Biochemist: The target is a HIT domain-containing protein from Bacteria candidate phyla, with this sequence: MTKNDCLFCKIINNEIPNYRVYEDEEFIAFLDAFPAVEGYTLVVPKKHYRWVWDVENIGRYFEVCQKIAKHYQKVTGDDRVYSMIIGEEVPHAHIRIIPGNDESFNEKFYKFLEATQTKDMLAEDKAKEMLKKFKL

The starting binder is this nanobody: QVKLQESGGGLVQPGESLTLSCAVSVRIFSKYYLGWYRQAPGKQREMVASIAGGTGKLYLDSVKGRFTVSRDNTKNTVKLQMNSLKPEDTAIYYCNAAYIGLGEGGDYWGQGTQVTVSS

Computed backbone of the complex, before any changes:
């Protein structure tokens, strides 16, 4: 078994320069190498899971994220802290914690979200069809 | 799509120097962490040196002060200057390129270049 096949496993093992803001027995958080905003942070499990949704102790994972987010509210003096879970590029579960006090980033991000929306509100007949497929 | 090609290995005497070079064929080279790993017969592959975008470098303890990693973002190359070589440095040396961010990414390895320091 080689530890060298995953970028985040290499960071966890301190094989790649990294800047840790939090660490416990199960999780580590480190600064993004190309931060879109000051304090842009990745929170990852030390055990290799492919997706956030595969993490066995997922409740603790989100509690760690909450701790970091609340700390960042104090650091920035801004209540806004955003998060994204995508995970396409690095096949190791990670959650992004993003201080929301950078208006340049916020404007670009909101324009992206707006561009992905439909123009009209979801129609009732389409909503009913979606519910047949997606309702738990 | 991503190709890494090492060069500069060879047979040397103890105390001599070698420079390894790795050409990295990627779209946006400056976004990659680069590193050198080595594997001696019967041993696990170990990190020797790694370099982030410009300033962050890490080294295996046994090579600190003797080896220097550098990158040239103009030529898309990463180099390992190996000075004061010892028989214990004998191994196949691998180039590694790793990326974190949106877009093209992954963890890529070269085929390796042999470094042999005679005892």
């Amino acid at each position: 078994m080689t530890k060298n096949d995953c970028l985040f496993c290499k960071i966890i093992n301190n094989e790649i320069p990294n800047y840790r803001v939090y660490e416990d027995e199960e999780f580590i958080a480190f600064l993004d190498a190309f931060p879109a905003v000051e304090g842009y942070t990745l929170v990852v499990p030390k055990k290799h899971y492919r997706w956030v949704w595969d993490v066995e102790n997922i409740g603790r994972y989100f509690e760690v994220c909450q701790k970091i987010a609340k700390h960042y509210q104090k650091v920035t003096g801004d209540d806004r802290v955003y998060s994204m879970i995508i995970g396409e590029e690095v096949p190791h579960a990670h959650i992004r914690i993003i201080p929301g006090n950078d208006e340049s980033f916020n404007e670009k991000f909101y324009k992206f979200l707006e561009a992905t929306q439909t123009k009209d509100m979801l129609a009732e007949d389409k909503a009913k069809e979606m519910l047949k497929k997606f309702k738990l | 799509q991503v190709k890494l090609q090492e060069s500069g290995g060879g047979l040397v005497q103890p105390g001599e120097s070698l420079t390894l070079s790795c050409a990295v064929s990627v779209r946006i080279f400056s976004k990659y962490y680069l590193g050198w790993y080595r594997q001696a017969p019967g041993k696990q592959r170990e990190m020797v040196a790694s370099i982030a975008g410009g300033t962050g470098k890490l080294y295996l303890d046994s090579v600190k002060g003797r080896f220097t990693v550098s990158r040239d973002n103009t030529k898309n190359t990463v180099k390992l200057q190996m000075n004061s070589l010892k028989p214990e440095d004998t191994a196949i040396y691998y180039c590694n390129a790793a990326y974190i961010g949106l877009g093209e990414g992954g963890d890529y390895w070269g085929q390796g270049t042999q470094v042999t320091v005679s005892s």

Structural biologist: All structures here, and all verdicts on whether binding rises, falls or holds, are computed rather than measured.

Biochemist: Numbering each chain sequentially, what does p.Gly105Ala do in the binder's CDR3?

Structural biologist: Gly105 has no lasting contact with the target. With alanine the modelled interaction gets stronger, and this candidate becomes the baseline. Ala105 rests against target Glu89, while binder Asp107 gains target Leu7 and binder Tyr33 loses it. The methyl group probably adds a little contact and steadies the loop.

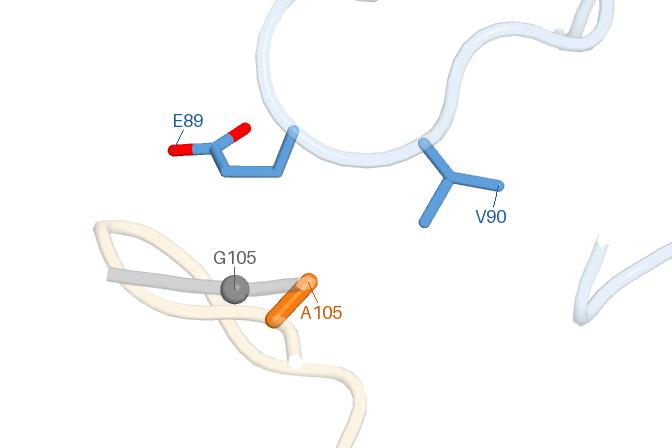
The binder's p.Gly105Ala beside target Glu89 and Val90, with the old side chain gray, the new one orange and target residues blue. Throughout, dashed lines are the polar contacts of just the one model drawn; a bond that most other predictions lack is treated as absent in the text.

Biochemist: And next door, p.Gly106Tyr?

Structural biologist: Gly106 only grazes target Leu7. The modelled interaction strengthens again, so tyrosine stays. It too just grazes Leu7, though binder Leu102 now meets target Tyr40. Its own contacts don't explain the gain; replacing a flexible glycine may help shape CDR3.

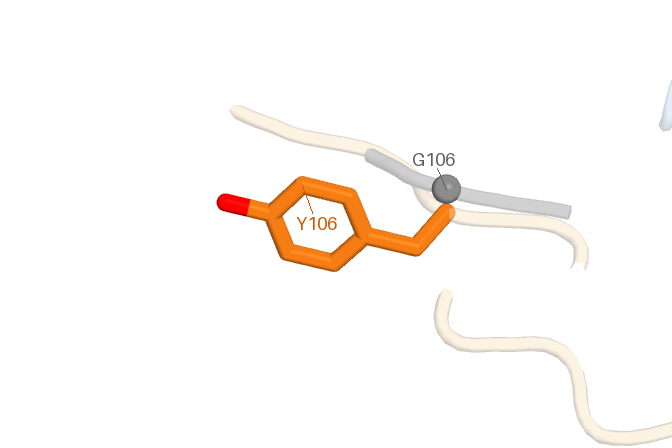
The binder's p.Gly106Tyr, with no target residue near enough to draw.

Biochemist: What about p.Gly56Leu in CDR2?

Structural biologist: Gly56 lies at the fringe of target Pro17 and Tyr19. Leucine makes the modelled interaction weaker, and the baseline stands. Leu56 does press against both residues, so added contact is not enough. The loop may need glycine's backbone freedom or small size.

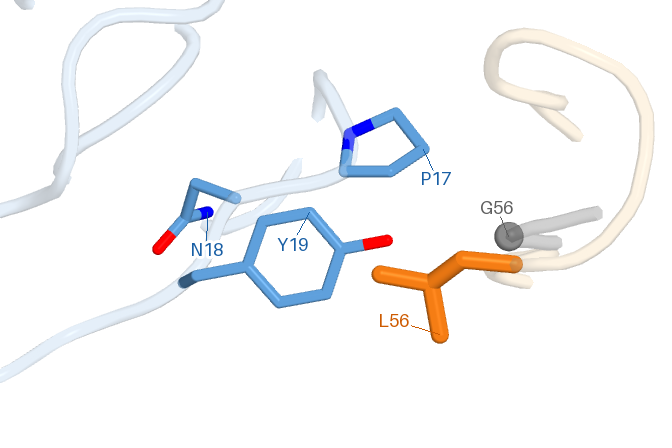
The binder's p.Gly56Leu with target Pro17, Asn18 and Tyr19.

Biochemist: Back in CDR3, how does p.Glu104Asp fare?

Structural biologist: Glu104 makes only glancing contact with target Glu89. The modelled interaction is essentially unchanged, so glutamate remains. Aspartate keeps the charge and the same faint contact, suggesting that reach matters little here.

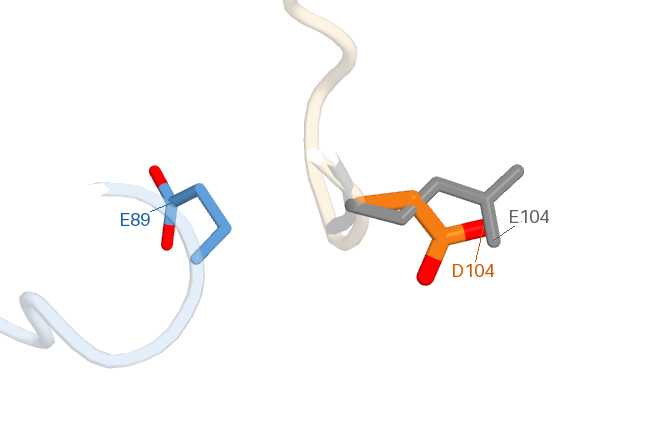
The binder's p.Glu104Asp near target Glu89.

Biochemist: What happens with p.Ser50His in CDR2?

Structural biologist: Ser50 hydrogen-bonds to the backbone of target Glu15. The modelled interaction becomes much weaker, and serine is retained. The candidate cannot be placed reliably on the target, so its contacts are unknown. A histidine ring is probably too bulky where a small hydroxyl meets the target's main chain.

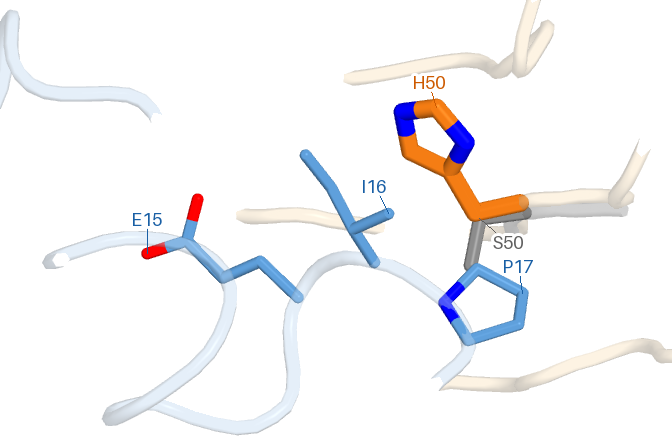
The binder's p.Ser50His with target Glu15, Ile16 and Pro17.

Biochemist: And p.Gly56Ile?

Structural biologist: The baseline still has that glycine skimming target Pro17 and Tyr19. Isoleucine leaves the modelled interaction far weaker and is discarded. No dependable binding arrangement emerges. Isoleucine branches right beside the backbone, restricting it more than leucine does, which fits a need for flexibility or room.

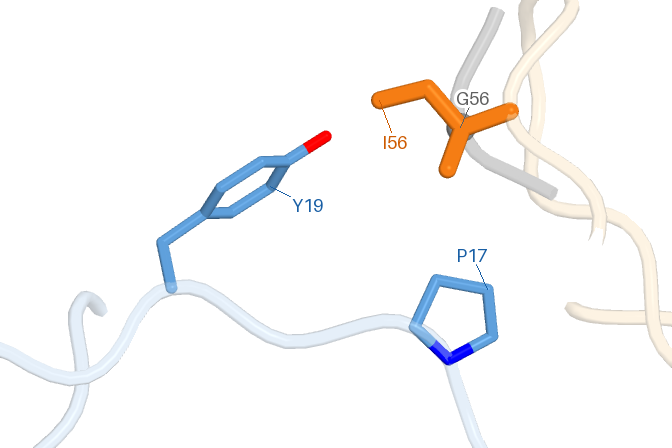
The binder's p.Gly56Ile beside target Pro17 and Tyr19.

Biochemist: What comes of combining p.Tyr33Phe in CDR1 with p.Leu102Phe in CDR3?

Structural biologist: Tyr33 lies against target Ile16 and Pro17. Leu102 touches target Tyr40, and its backbone hydrogen-bonds to target Arg96. Together the replacements give a stronger modelled interaction and a new baseline. Phe33 keeps its neighbours and adds target Ala33. Phe102 trades the Tyr40 contact and hydrogen bond for a seat against target Met84, Ile86 and Arg96. A ring plausibly suits that largely greasy patch, but this candidate cannot apportion the credit.

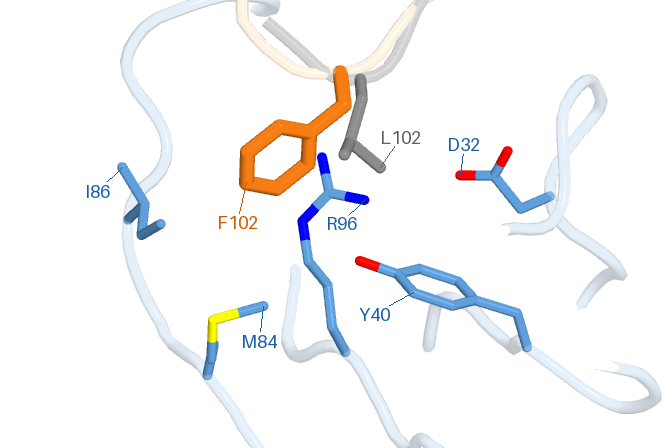
The binder's p.Leu102Phe among target Asp32, Tyr40, Met84, Ile86 and Arg96.

Biochemist: Then p.Tyr99Gly with p.Phe102Leu, both in CDR3?

Structural biologist: Tyr99 leans on target Phe34, and Phe102 occupies the patch just described. The modelled interaction weakens sharply, so both rings stay. The prediction offers no trustworthy placement. Since earlier baselines tolerated Leu102, I suspect the lost aromatic contact and looser backbone at position 99, although that replacement is not isolated.

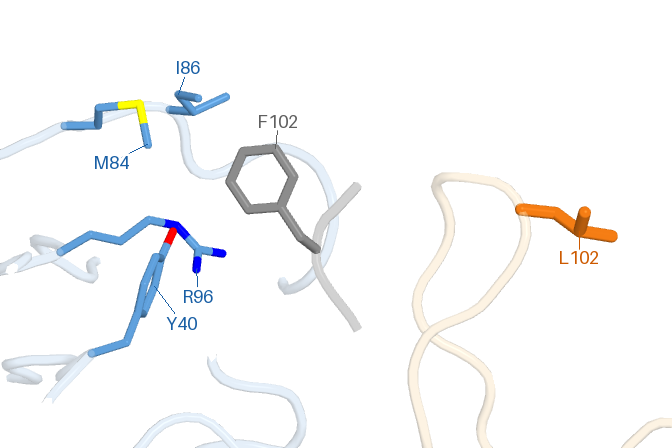
The binder's p.Phe102Leu, laid onto the earlier design's pose, with target Tyr40, Met84, Ile86 and Arg96.

Biochemist: Does p.Gly53Asn in CDR2 change anything?

Structural biologist: Gly53 has no consistent partner on the target. The modelled interaction holds about level, and glycine is kept. Asparagine finds no partner either, so this position seems to lie outside the interface.

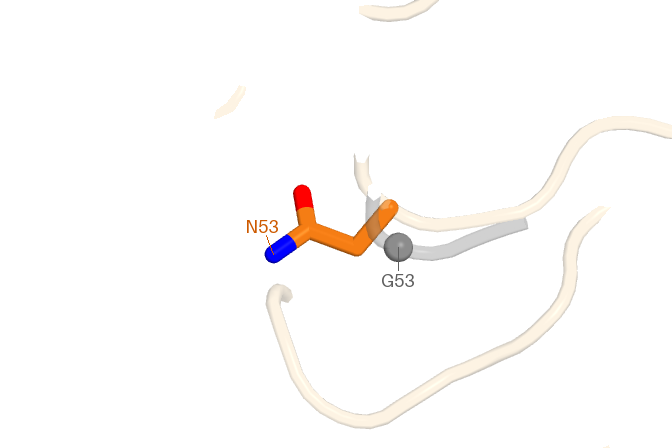
The binder's p.Gly53Asn, with no target residue within drawing range.

Biochemist: What does the reversal p.Ala105Gly show?

Structural biologist: In the current baseline, Ala105 lightly brushes target Leu7, Glu89 and Val90. Without its methyl group the modelled interaction gets weaker, so alanine stays. Glycine brushes the same residues, and binder Ile100 even gains target Ile11. The contacts don't account for the loss, which favors the idea that alanine steadies the loop.

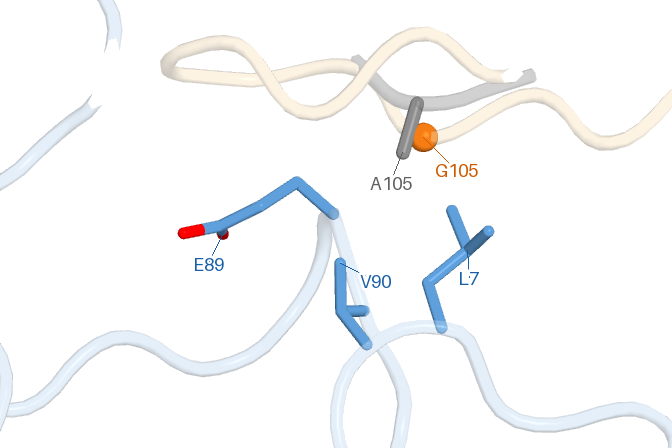
The binder's p.Ala105Gly with target Leu7, Glu89 and Val90.

Biochemist: How about p.Asp107Glu, further along CDR3?

Structural biologist: Asp107 touches target Leu7 and forms a salt bridge with target Lys10. The modelled interaction stays much the same, and aspartate remains. Glutamate preserves both contacts, so either length of acidic side chain appears to serve.

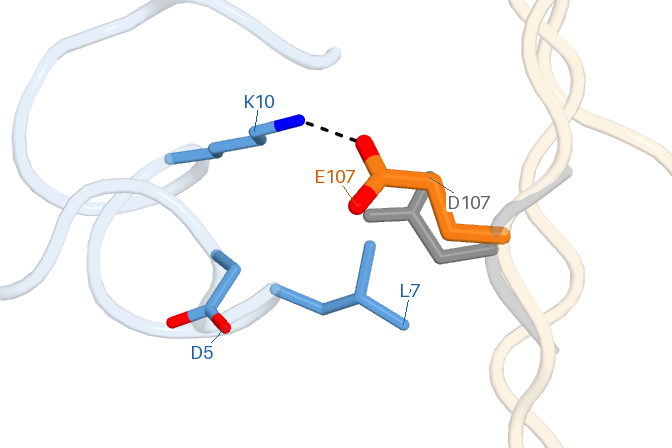
The binder's p.Asp107Glu with target Asp5, Leu7 and Lys10.

Biochemist: What about p.Lys31Arg in CDR1, together with p.Gly103Arg and p.Glu104Asp in CDR3?

Structural biologist: Lys31 rests on target Phe34, while Gly103 and Glu104 skirt target Glu89. This candidate has a stronger modelled interaction, and all its replacements enter the baseline. The contacts hardly change. Arg31's flat guanidinium group may suit the Phe34 ring, and Arg103 may be attracted to Glu89, though no salt bridge appears. Asp104 alone was neutral earlier, which points toward the arginines without singling out either.

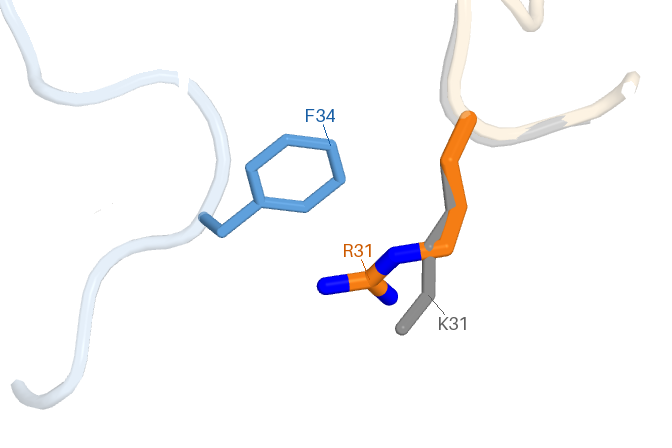
The binder's p.Lys31Arg beside target Phe34.

Biochemist: And p.Ala105Phe?

Structural biologist: Ala105 still sits just within reach of target Leu7, Glu89 and Val90. With phenylalanine the modelled interaction is much weaker, and alanine is retained. Phe105 contacts target Met1, Leu7 and Val90 and makes a backbone-to-backbone hydrogen bond with Glu89. Elsewhere, binder Phe33 gains target Leu7, Leu58 gains Glu15 and Ile100 gains Glu89. But these come with losses: binder Phe33 leaves target Pro17, Tyr99 leaves Phe34 and Ile100 leaves Phe8. The large ring seems to shift the binder off its established hydrophobic contacts.

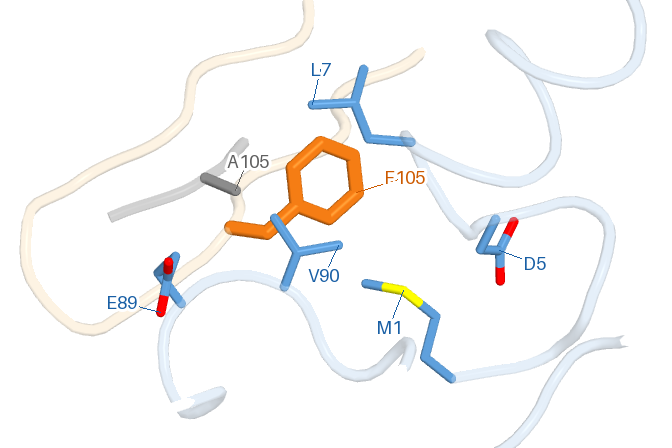
The binder's p.Ala105Phe with target Met1, Asp5, Leu7, Glu89 and Val90.

Biochemist: How does a candidate with p.Arg31Val, p.Tyr99Ile and p.Tyr106Arg do?

Structural biologist: Arg31 and Tyr99 both lie against target Phe34, and Tyr106 is marginally in touch with target Leu7. The modelled interaction gets far weaker, leaving the baseline in place. The complex is too uncertain to read contacts from. Short, branched side chains may cover Phe34 poorly, and the other candidate lacking Tyr99 also fared badly, but no single replacement can be blamed.

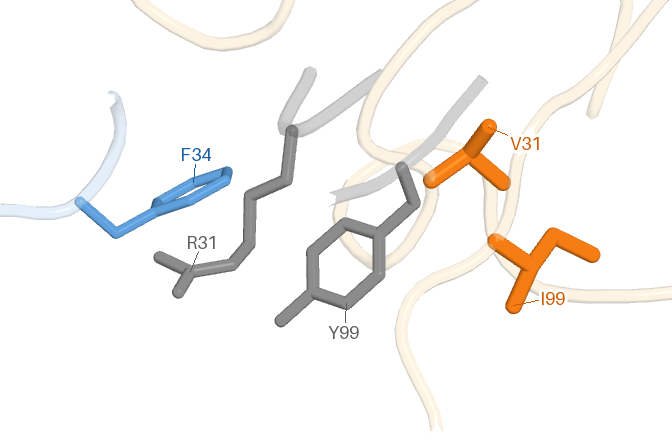
The binder's p.Tyr99Ile and p.Arg31Val with target Phe34.

Biochemist: What does restoring the hydroxyl with p.Phe33Tyr do?

Structural biologist: Phe33 contacts target Ile16, Pro17 and Ala33. The modelled interaction is about equal, so phenylalanine stays. Tyrosine keeps Ile16 and Pro17 and gives up Ala33, apparently at little cost. That suggests Phe102 supplied most of the earlier paired gain, though the surrounding sequence has since changed.

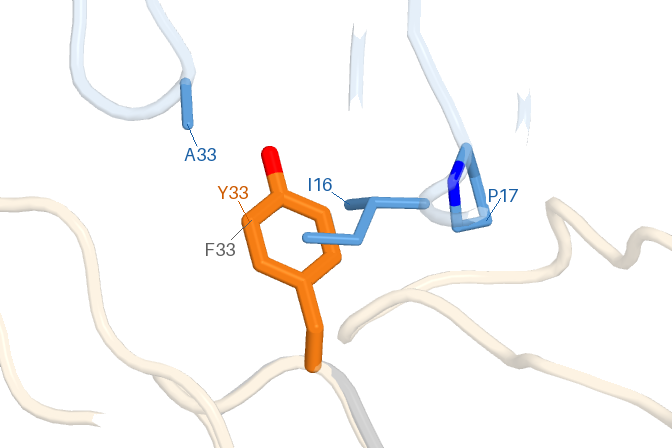
The binder's p.Phe33Tyr with target Ile16, Pro17 and Ala33.

Biochemist: Which design is best overall?

Structural biologist: The current baseline, carrying p.Lys31Arg, p.Tyr33Phe, p.Leu102Phe, p.Gly103Arg, p.Glu104Asp, p.Gly105Ala and p.Gly106Tyr. Its modelled interaction is far stronger than the starting design's, and its interface is predicted with confidence.

Its sequence is: QVKLQESGGGLVQPGESLTLSCAVSVRIFSRYFLGWYRQAPGKQREMVASIAGGTGKLYLDSVKGRFTVSRDNTKNTVKLQMNSLKPEDTAIYYCNAAYIGFRDAYDYWGQGTQVTVSS

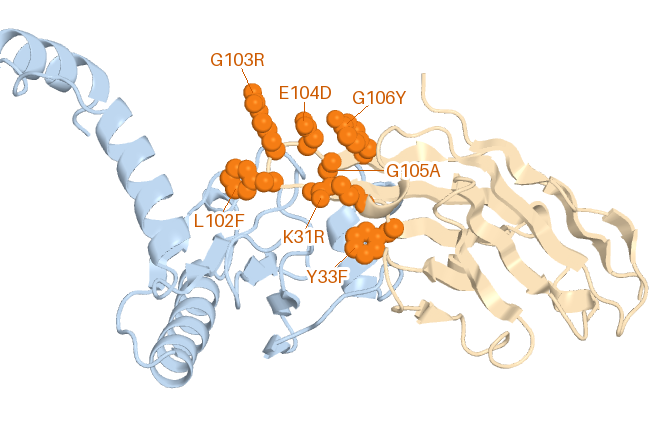
The whole final complex, with the target pale blue, the binder pale orange and side chains that differ from the start as orange spheres.

Biochemist: So what does this target want from a binder?

Structural biologist: The predictions favor hydrophobic cover for several patches. Binder Phe102 sits on target Met84, Ile86 and Arg96, while Tyr99 and Arg31 meet target Phe34. Either phenylalanine or tyrosine at binder position 33 covers target Ile16 and Pro17. Binder Ile100 against target Leu7, Phe8 and Ile11, Ala52 and Leu58 around target Pro17, and Met47 against target Glu15 also contribute contacts, though none was varied.

For polar contacts, they favor small Ser50 bonding to the backbone of target Glu15, which binder Tyr37 also hydrogen-bonds, and an acid at position 107 facing target Lys10. Framework Arg45 puts a like charge near that lysine, with untested consequences. Within CDR3, alanine is preferred at 105 and tyrosine over glycine at 106, perhaps for loop shape.

They disfavor bulky residues at binder positions 50, 56 and 105, and combinations that remove Tyr99. Extra contacts at 56 and 105 came with weaker predicted binding, so a larger side chain seems useful only where the loop and target can accommodate it.